Interviewer: How does a nanobody grip a patch made mostly of loops and crowded with long, positively charged side chains? That is the problem posed by this site on dTDP-4-dehydrorhamnose 3,5-epimerase from Alphaproteobacteria.

The target sequence is: MEKPNSLNALPRLGMTIERRTIKGLWRLIPEPAGDERGFFVETFRQSLIASEMGRPYVFAQSNHSRSVARTLRGFRTEPWDKAIYVTRGTALVVVVDPRPDSPTYREHETFLIGDAPGDRHRIVVSRGLANAFYCLTDVDYVNDVSEEYRPTGRRGFHWSAPGLGIDWPDTTPILSDADANLPSFDVFVEDRR

The starting nanobody is: QVQLVESGGGLVQAGDSLRLACAASGITRPIDDMGWFRQAPGKEREYIARIYMSSGSTYYADSVKGRYTISRDNAKNTAYLQMNSLKPEDTANYYCAASVYVNDEDNYGDVFYWGQGTQVTVSS

Computed backbone of the complex, before any changes:
């Protein structure tokens, strides 16, 4: 295993980076350290992630949302990369590959992430991929994005996305008006703005 | 633009080996990875192997693990698929794909290129 000079100055904390079958999707699996007072965990390390991505990942903007249980947000694509982490609660995160020329077009991957043991993962989603999340509990969701918000380039499709084989645990989630009125997946793919 | 050309397909008997090649031309940006799928008649495409061009890291589907080996030659922008212990169920059209990461005003994210495919037929 190749290592940077991190052993020279600080205790080493393990972090596993998984490249997913969908190109542009990574799961970061850190190793928390703790005792009866709580834990310490690295949730992002630039040198490891840049090496895996073949390019730097810069946090240009960080967003925090709190959603009540049964809330669903998405699906959205944005013109920036997203590094998703849940600091409190448990969310089901779903990523869809809507890119028509992709080898994994129409495939999805599902991640259970949150503050429970074994769920402390970070999901990195490249621009062009779509993500949504469903709150199994109240959720505090952090999204560290690679560009500052701009009003153009954001798109989405209806969360249900029939035909993609997504196994949602709730058929009547709490949605914003905007998300409830998103177009179908097929319309989204055909509308190549 | 990048073009991918597969070669090395053909008719073989069960237990034989075959080596496929995928050569990329028109390179203006480094290729991130190259990979192979196959599609048998009446079946969905199966992503069977991938190699990251800089690191050499690989992925294999369970159906071919231990029998297939993907490799690369960065000087030729070529990926190879060595297929050993072939079975009739390996009969399929084998396609190469490559990805390039782009970050331009008009283009962003992963861009994918596809070959035309090469037929592999394994008779019993």
């Amino acid at each position: 295993m190749e290592k940077p000079n991190s052993l020279n100055a600080l205790p080493r904390l393990g972090m596993t980076i998984e490249r997913r079958t969908i190109k542009g999707l990574w799961r970061l699996i850190p190793e928390p350290a703790g005792d009866e007072r709580g834990f310490f965990v690295e949730t992002f390390r630039q040198s490891l992630i840049a090496s895996e991505m073949g390019r730097p990942y810069v946090f240009a903007q960080s967003n925090h949302s709190r959603s009540v249980a049964r809330t669903l947000r998405g699906f959205r694509t944005e013109p920036w990369d997203k590094a998703i982490y849940v600091t409190r609660g448990t969310a089901l995160v779903v990523v869809v590959d809507p890119r028509p020329d992709s080898p994994t077009y129409r495939e999805h991957e599902t991640f259970l992430i949150g503050d429970a043991p074994g769920d402390r993962h970070r999901i990195v989603v490249s621009r062009g991929l779509a993500n949504a999340f469903y709150c199994l509990t109240d959720v505090d969701y952090v999204n560290d994005v690679s560009e500052e918000y701009r009003p153009t380039g954001r798109r989405g499709f209806h969360w249900s996305a029939p035909g993609l084989g997504i196994d949602w645990p709730d058929t009547t989630p709490i949605l914003s008006d905007a998300d409830a009125n998103l177009p179908s997946f097929d319309v989204f793919v055909e509308d190549r703005r | 633009q990048v073009q991918l050309v597969e070669s090395g397909g053909g008719l073989v008997q069960a237990g034989d080996s075959l080596r496929l090649a995928c050569a990329a031309s028109g390179i203006t940006r480094p290729i991130d990875d190259m990979g192979w799928f196959r599609q048998a008649p009446g079946k969905e495409r199966e992503y069977i192997a991938r190699i990251y061009m800089s690191s050499g890291s690989t992925y294999y589907a369970d159906s071919v693990k231990g029998r297939y080996t993907i490799s690369r030659d960065n000087a030729k922008n070529t990926a190879y698929l060595q297929m050993n212990s072939l079975k009739p169920e390996d009969t399929a059209n084998y396609y190469c794909a490559a990805s390039v990461y782009v970050n331009d005003e008009d283009n962003y994210g992963d861009v994918f290129y596809w070959g035309q495919g090469t037929q592999v037929t394994v008779s019993s």

Designer: Lysine and arginine offer both a charged tip and a greasy stem, so each position presents a choice of chemistry. Every structure here is computed, and every change in binding reflects how a model rates the predicted interface, with nothing measured. Numbering runs sequentially along each chain, without an antibody scheme.

Interviewer: What does Y101Q do in the binder's CDR3?

Designer: The variant is far less likely to bind, by the model. The tyrosine lies against target R55 and hydrogen-bonds to it, whereas with glutamine the complex cannot be placed reliably. A polar group without the ring is apparently not enough.

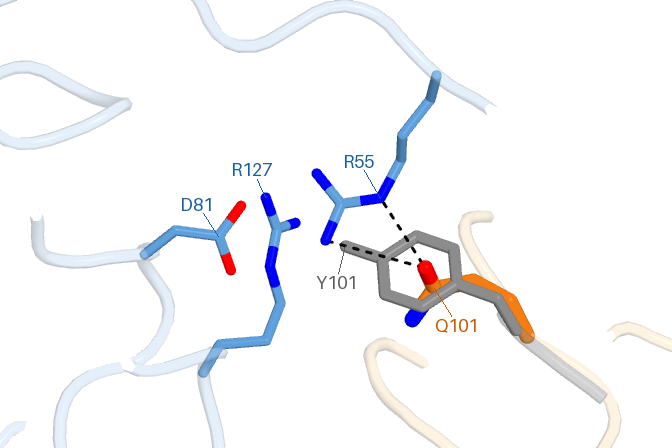
Y101Q near target R55, D81 and R127, with the old side chain gray, the new one orange and target residues blue. Dashes in these pictures mark polar contacts in a single prediction; the discussion ignores those that don't recur across predictions.

Interviewer: And F112M, further along CDR3?

Designer: The predicted effect is strongly negative. The phenylalanine nestles among target K23, R99, D101, S102 and P103, and methionine leaves the binding mode uncertain. Both are hydrophobic, so the flat, rigid shape probably matters.

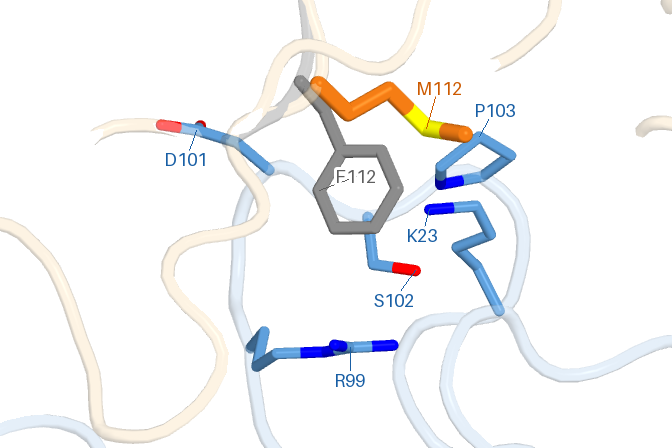
F112M laid onto the earlier pose, with target K23, R99, D101, S102 and P103.

Interviewer: What about reversing a charge in CDR1 with D33R?

Designer: By the model, binding becomes much less likely. The aspartate rests against target K23, and the arginine variant has no dependable pose. A bulky positive group beside that lysine is plausibly repelled.

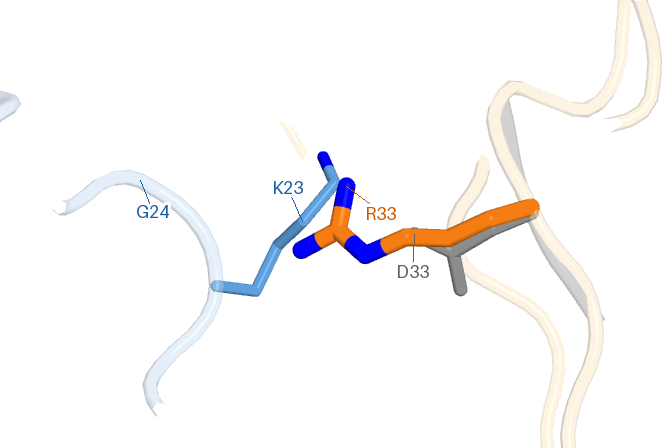
D33R laid onto the earlier pose, with target K23 and G24.

Interviewer: Suppose the binder takes F112E.

Designer: That has a large negative predicted effect. Glutamate could in principle pair with target K23 or R99, but no trustworthy complex emerges. Charge seems a poor replacement for the ring's broad contact.

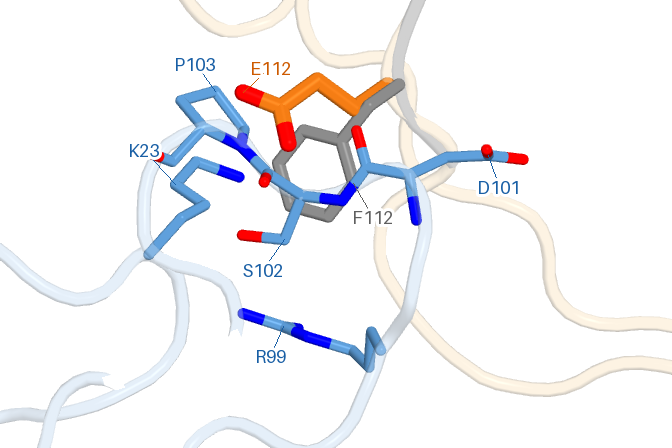
F112E laid onto the earlier pose, with target K23, R99, D101, S102 and P103.

Interviewer: How does Y108E fare in CDR3?

Designer: This variant is more likely to bind, by the model, and becomes the working design. The tyrosine leans on target R127, and glutamate keeps that contact while adding a salt bridge, which presumably outweighs having the like charge of target E147 nearby. Elsewhere, binder Y47 now meets target T21, and binder D110 no longer lies against target K23.

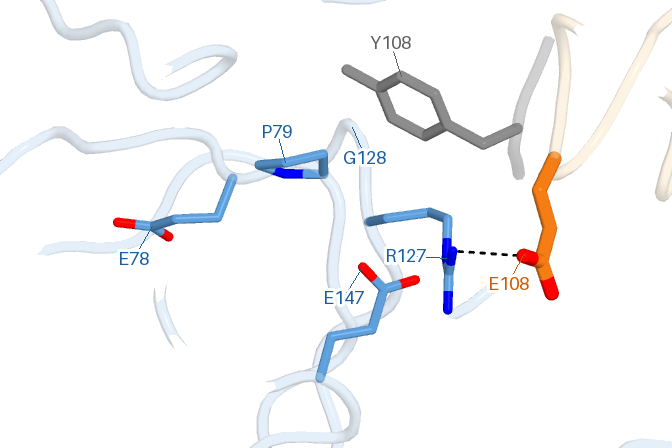
Y108E with target E78, P79, R127 and E147.

Interviewer: What if that position then takes E108F?

Designer: The predicted effect is sharply negative. Phenylalanine touches target P79 and R127, and binder N103 gains a hydrogen bond to R127. However, the salt bridge goes, as does the hydrogen bond from binder Y101 to target R55. Position 108 appears to suit an acid better than either ring.

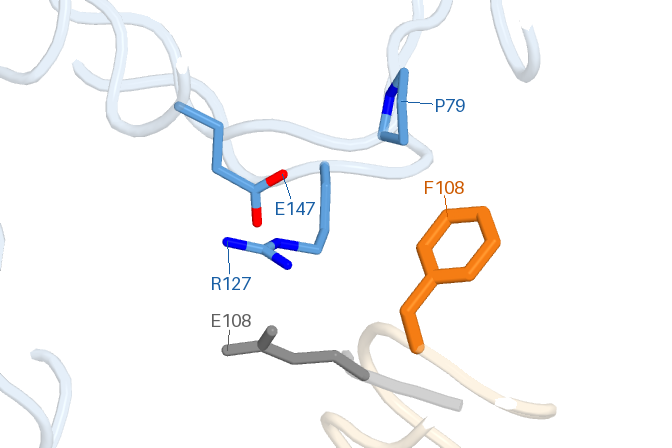
E108F with target P79, R127 and E147.

Interviewer: Back in CDR1, what comes of D32Y?

Designer: The model makes it far less likely to bind. The aspartate forms a salt bridge with target K23, and with tyrosine the docking becomes unreliable. Lost charge, added bulk or both could be responsible.

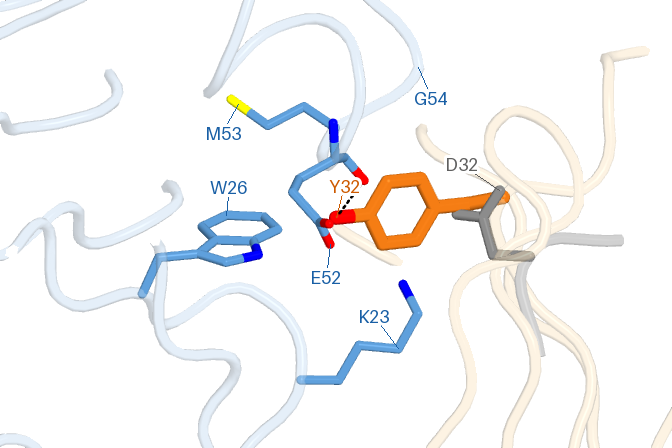
D32Y with target K23, W26, E52 and M53.

Interviewer: And the same exchange in CDR3, D110Y?

Designer: Here the predicted effect is positive, and the substitution joins E108 in the working design. The aspartate's salt bridges to target K23 and R99 are given up, but tyrosine spreads across K23, G24 and W26 and hydrogen-bonds to target R55. Binder D33 now forms a salt bridge with K23, and binder S99 settles against that lysine too. I infer that the ring adds useful surface while the CDR1 acids take care of the charge.

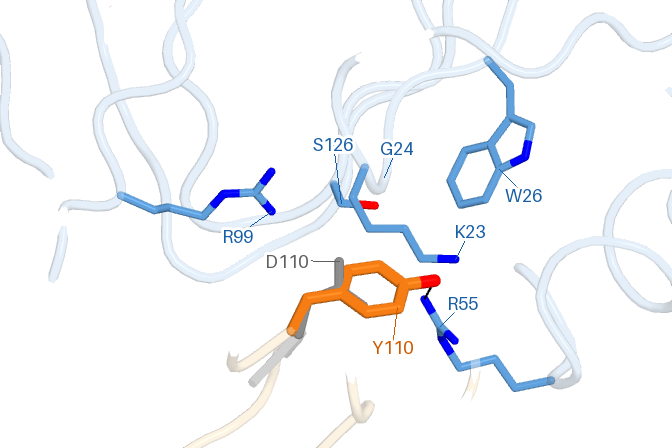
D110Y with target K23, G24, W26, R55 and R99.

Interviewer: What does Y59E do in CDR2?

Designer: It leaves the nanobody much less likely to bind, by the model. The tyrosine has no consistent contact with the target, and glutamate gains a salt bridge to target R19. Yet binder D32 and S99 both lose their close fit against target K23. The new pair may pull the binder out of position, though the contacts don't establish that.

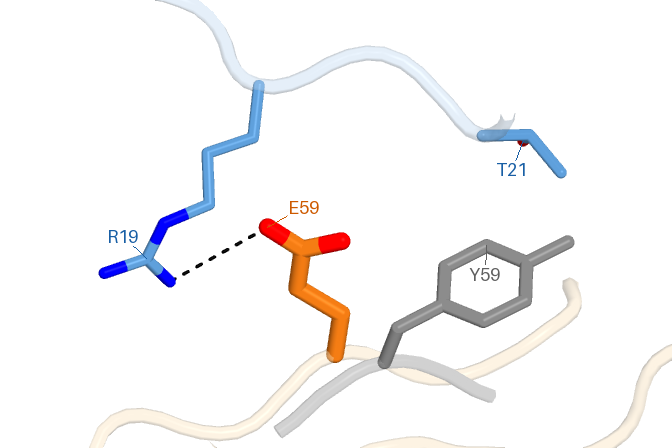
Y59E with target R19 and T21.

Interviewer: How about D33M in CDR1?

Designer: The predicted effect is large and negative. Methionine still touches target K23 but cannot make the salt bridge. Binder S99 also slips off that lysine, and binder R50 loses its hydrogen bond to the backbone of target T21. Contact without charge seems insufficient here.

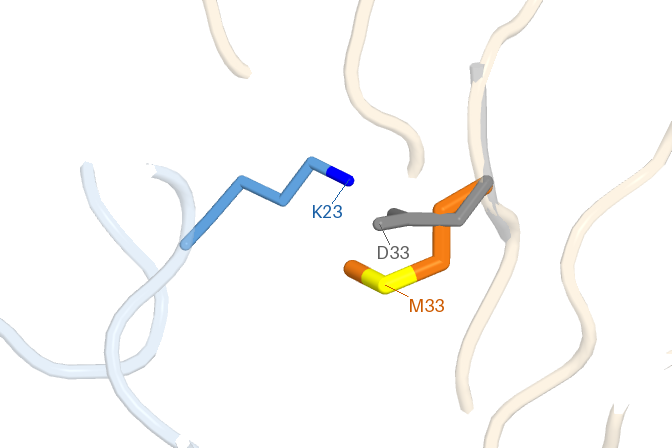
D33M with target K23.

Interviewer: And something small and polar, D33S?

Designer: Binding is again far less likely, by the model. Serine cannot keep the salt bridge to target K23, and the model finds no settled arrangement. Arginine, methionine and serine differ widely but all lack a negative charge, which is probably what this position needs.

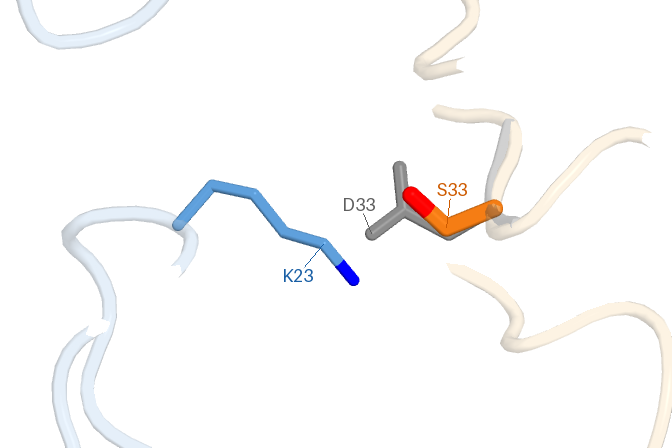
D33S laid onto the earlier pose, with target K23.

Interviewer: What happens with Y101L in CDR3?

Designer: Its predicted effect is heavily negative. Leucine makes no lasting contact where tyrosine held target R55. Binder Y110 also loses its hydrogen bond to R55, and binder E108 no longer lies against target R127. Taken with the glutamine result, this suggests that the ring and hydroxyl together help seat the loop.

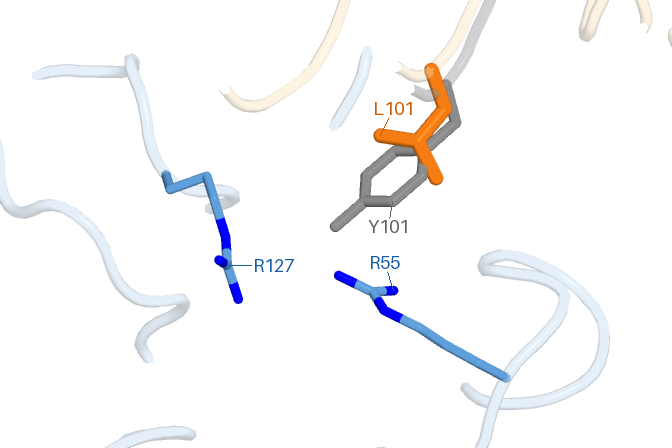
Y101L with target R55 and R127.

Interviewer: What about S55D in the binder's CDR2?

Designer: By the model, the variant is more likely to bind, so the working design now carries D55 along with E108 and Y110. Serine only grazes target R19, while aspartate forms a salt bridge with it. Unlike the glutamate at binder position 59, it reaches this arginine without costing contacts elsewhere, which may explain the difference.

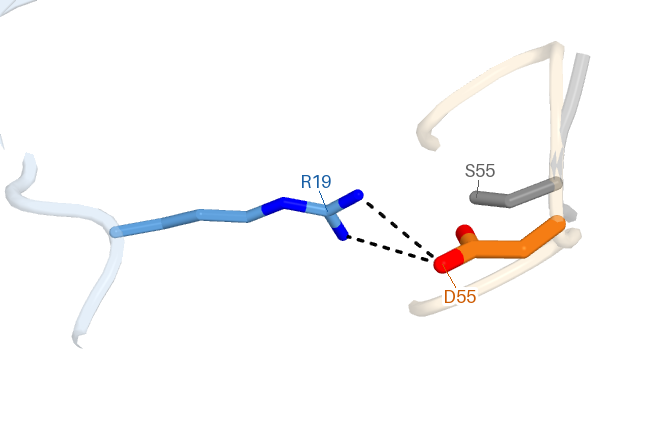
S55D with target R19.

Interviewer: And A97Q, at the base of CDR3?

Designer: The predicted effect is about neutral, and alanine stays. Glutamine rests on target P103, which alanine just brushes. Binder F37, F112 and W114 already meet that proline, so further contact may add little.

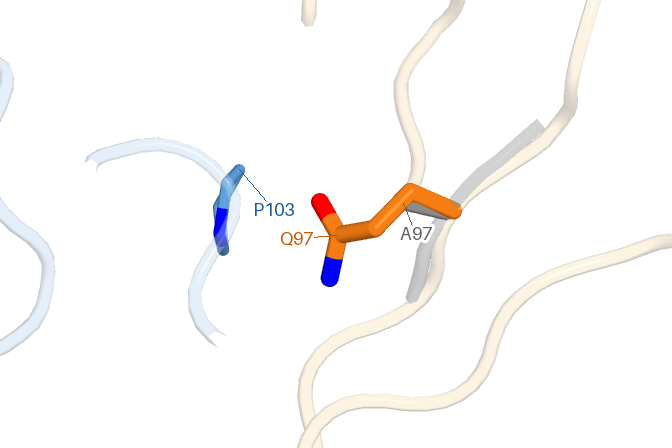
A97Q with target P103.

Interviewer: How does Y52R turn out in CDR2?

Designer: That variant is much less likely to bind, by the model. The tyrosine lies along target R19, and with arginine there is no reliable pose. Trading a ring for a positive charge beside another arginine probably introduces repulsion.

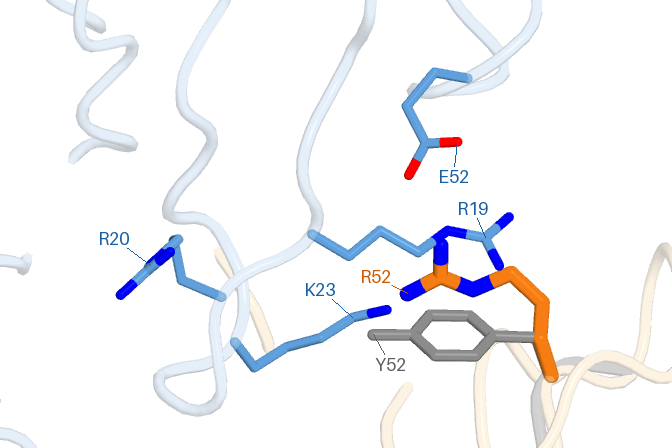
Y52R laid onto the earlier pose, with target R19, R20, K23 and E52.

Interviewer: What is the effect of D32T in CDR1?

Designer: Strongly negative, in the prediction. Threonine stays against target K23 but loses the salt bridge. Binder Y52 gains a hydrogen bond to K23 and binder E108 a salt bridge to target R55, while binder Y101 loses its snug fit on R55 and Y110 leaves target W26. Since both small threonine and large tyrosine fare badly, the missing charge is the likelier cause.

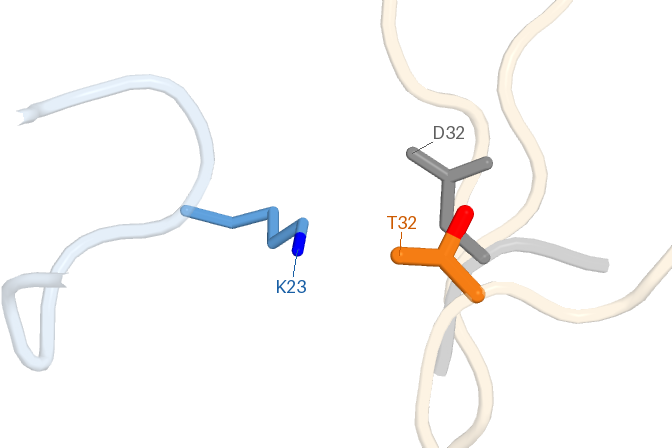
D32T with target K23.

Interviewer: And F112D in CDR3?

Designer: The model rates binding as far less likely. The ring's seat between target K23 and the loop from R99 to P103 gives way to an uncertain complex. As with methionine and glutamate, the missing aromatic surface is the probable reason.

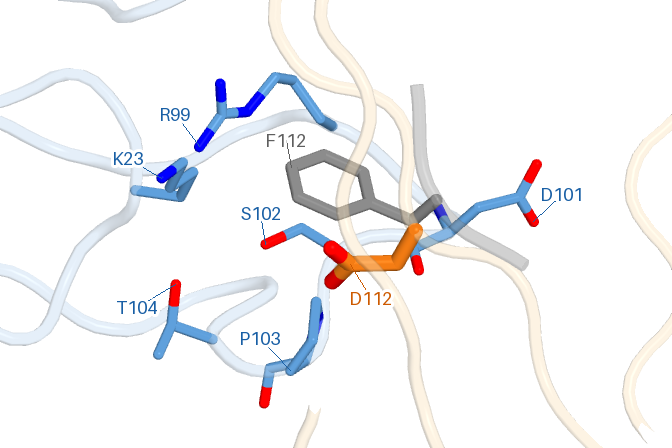
F112D laid onto the earlier pose, with target K23, R99, D101, S102 and P103.

Interviewer: What does S99D do in the binder's CDR3?

Designer: It is about as likely to bind as the working design, by the model, so serine stays. Aspartate keeps the contact with target K23 and adds a salt bridge, but binder Y110 comes away from target W26. These may cancel, or a lysine already paired with binder D32 and D33 may gain little from another acid.

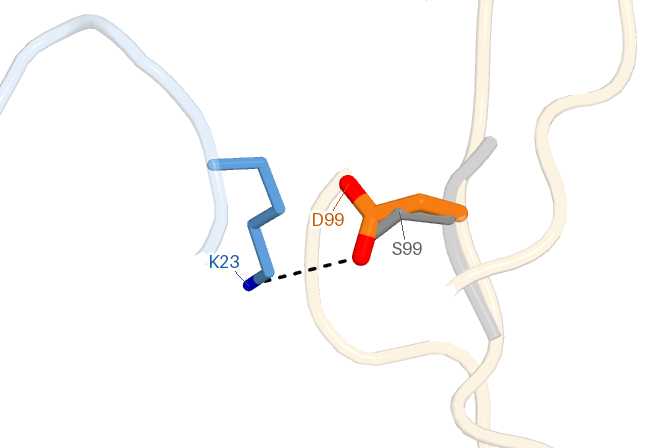
S99D with target K23.

Interviewer: Which design comes out best overall?

Designer: The one carrying S55D, Y108E and D110Y. It is far more likely to bind than the starting nanobody, by the model, and its interface is predicted with confidence.

Its sequence is: QVQLVESGGGLVQAGDSLRLACAASGITRPIDDMGWFRQAPGKEREYIARIYMSDGSTYYADSVKGRYTISRDNAKNTAYLQMNSLKPEDTANYYCAASVYVNDEDNEGYVFYWGQGTQVTVSS

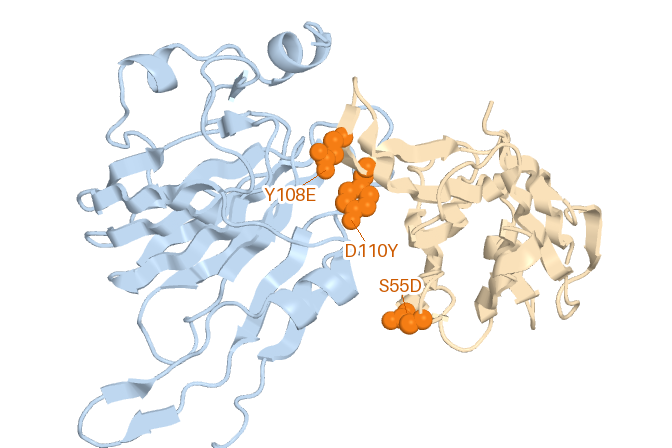
The whole final complex, with the target pale blue, the binder pale orange and side chains that differ from the start as orange spheres.

Interviewer: So what does this target want from a binder?

Designer: The predictions favor acids and aromatic rings, each in particular places. The acids are binder D32 and D33 around target K23, D55 facing target R19, and E108 facing target R127. Among the rings, binder F112 sits between target K23 and the loop ending at P103, Y101 holds target R55, Y110 spans target K23, G24, W26 and R55, and Y52 lies along target R19. Binder F37, W114, Y47 and R50 add contacts around target P103 and T21, though they are not varied here.

The predictions disfavor removing the CDR1 acids, replacing the rings at binder positions 52, 101 or 112, and putting arginine beside target K23 or R19. Nor do they reward every salt bridge: an acid is neutral in effect at binder position 99, strongly unfavorable at 59, and less favorable than tyrosine at 110. A new charge pair seems to help most when the surrounding fit survives.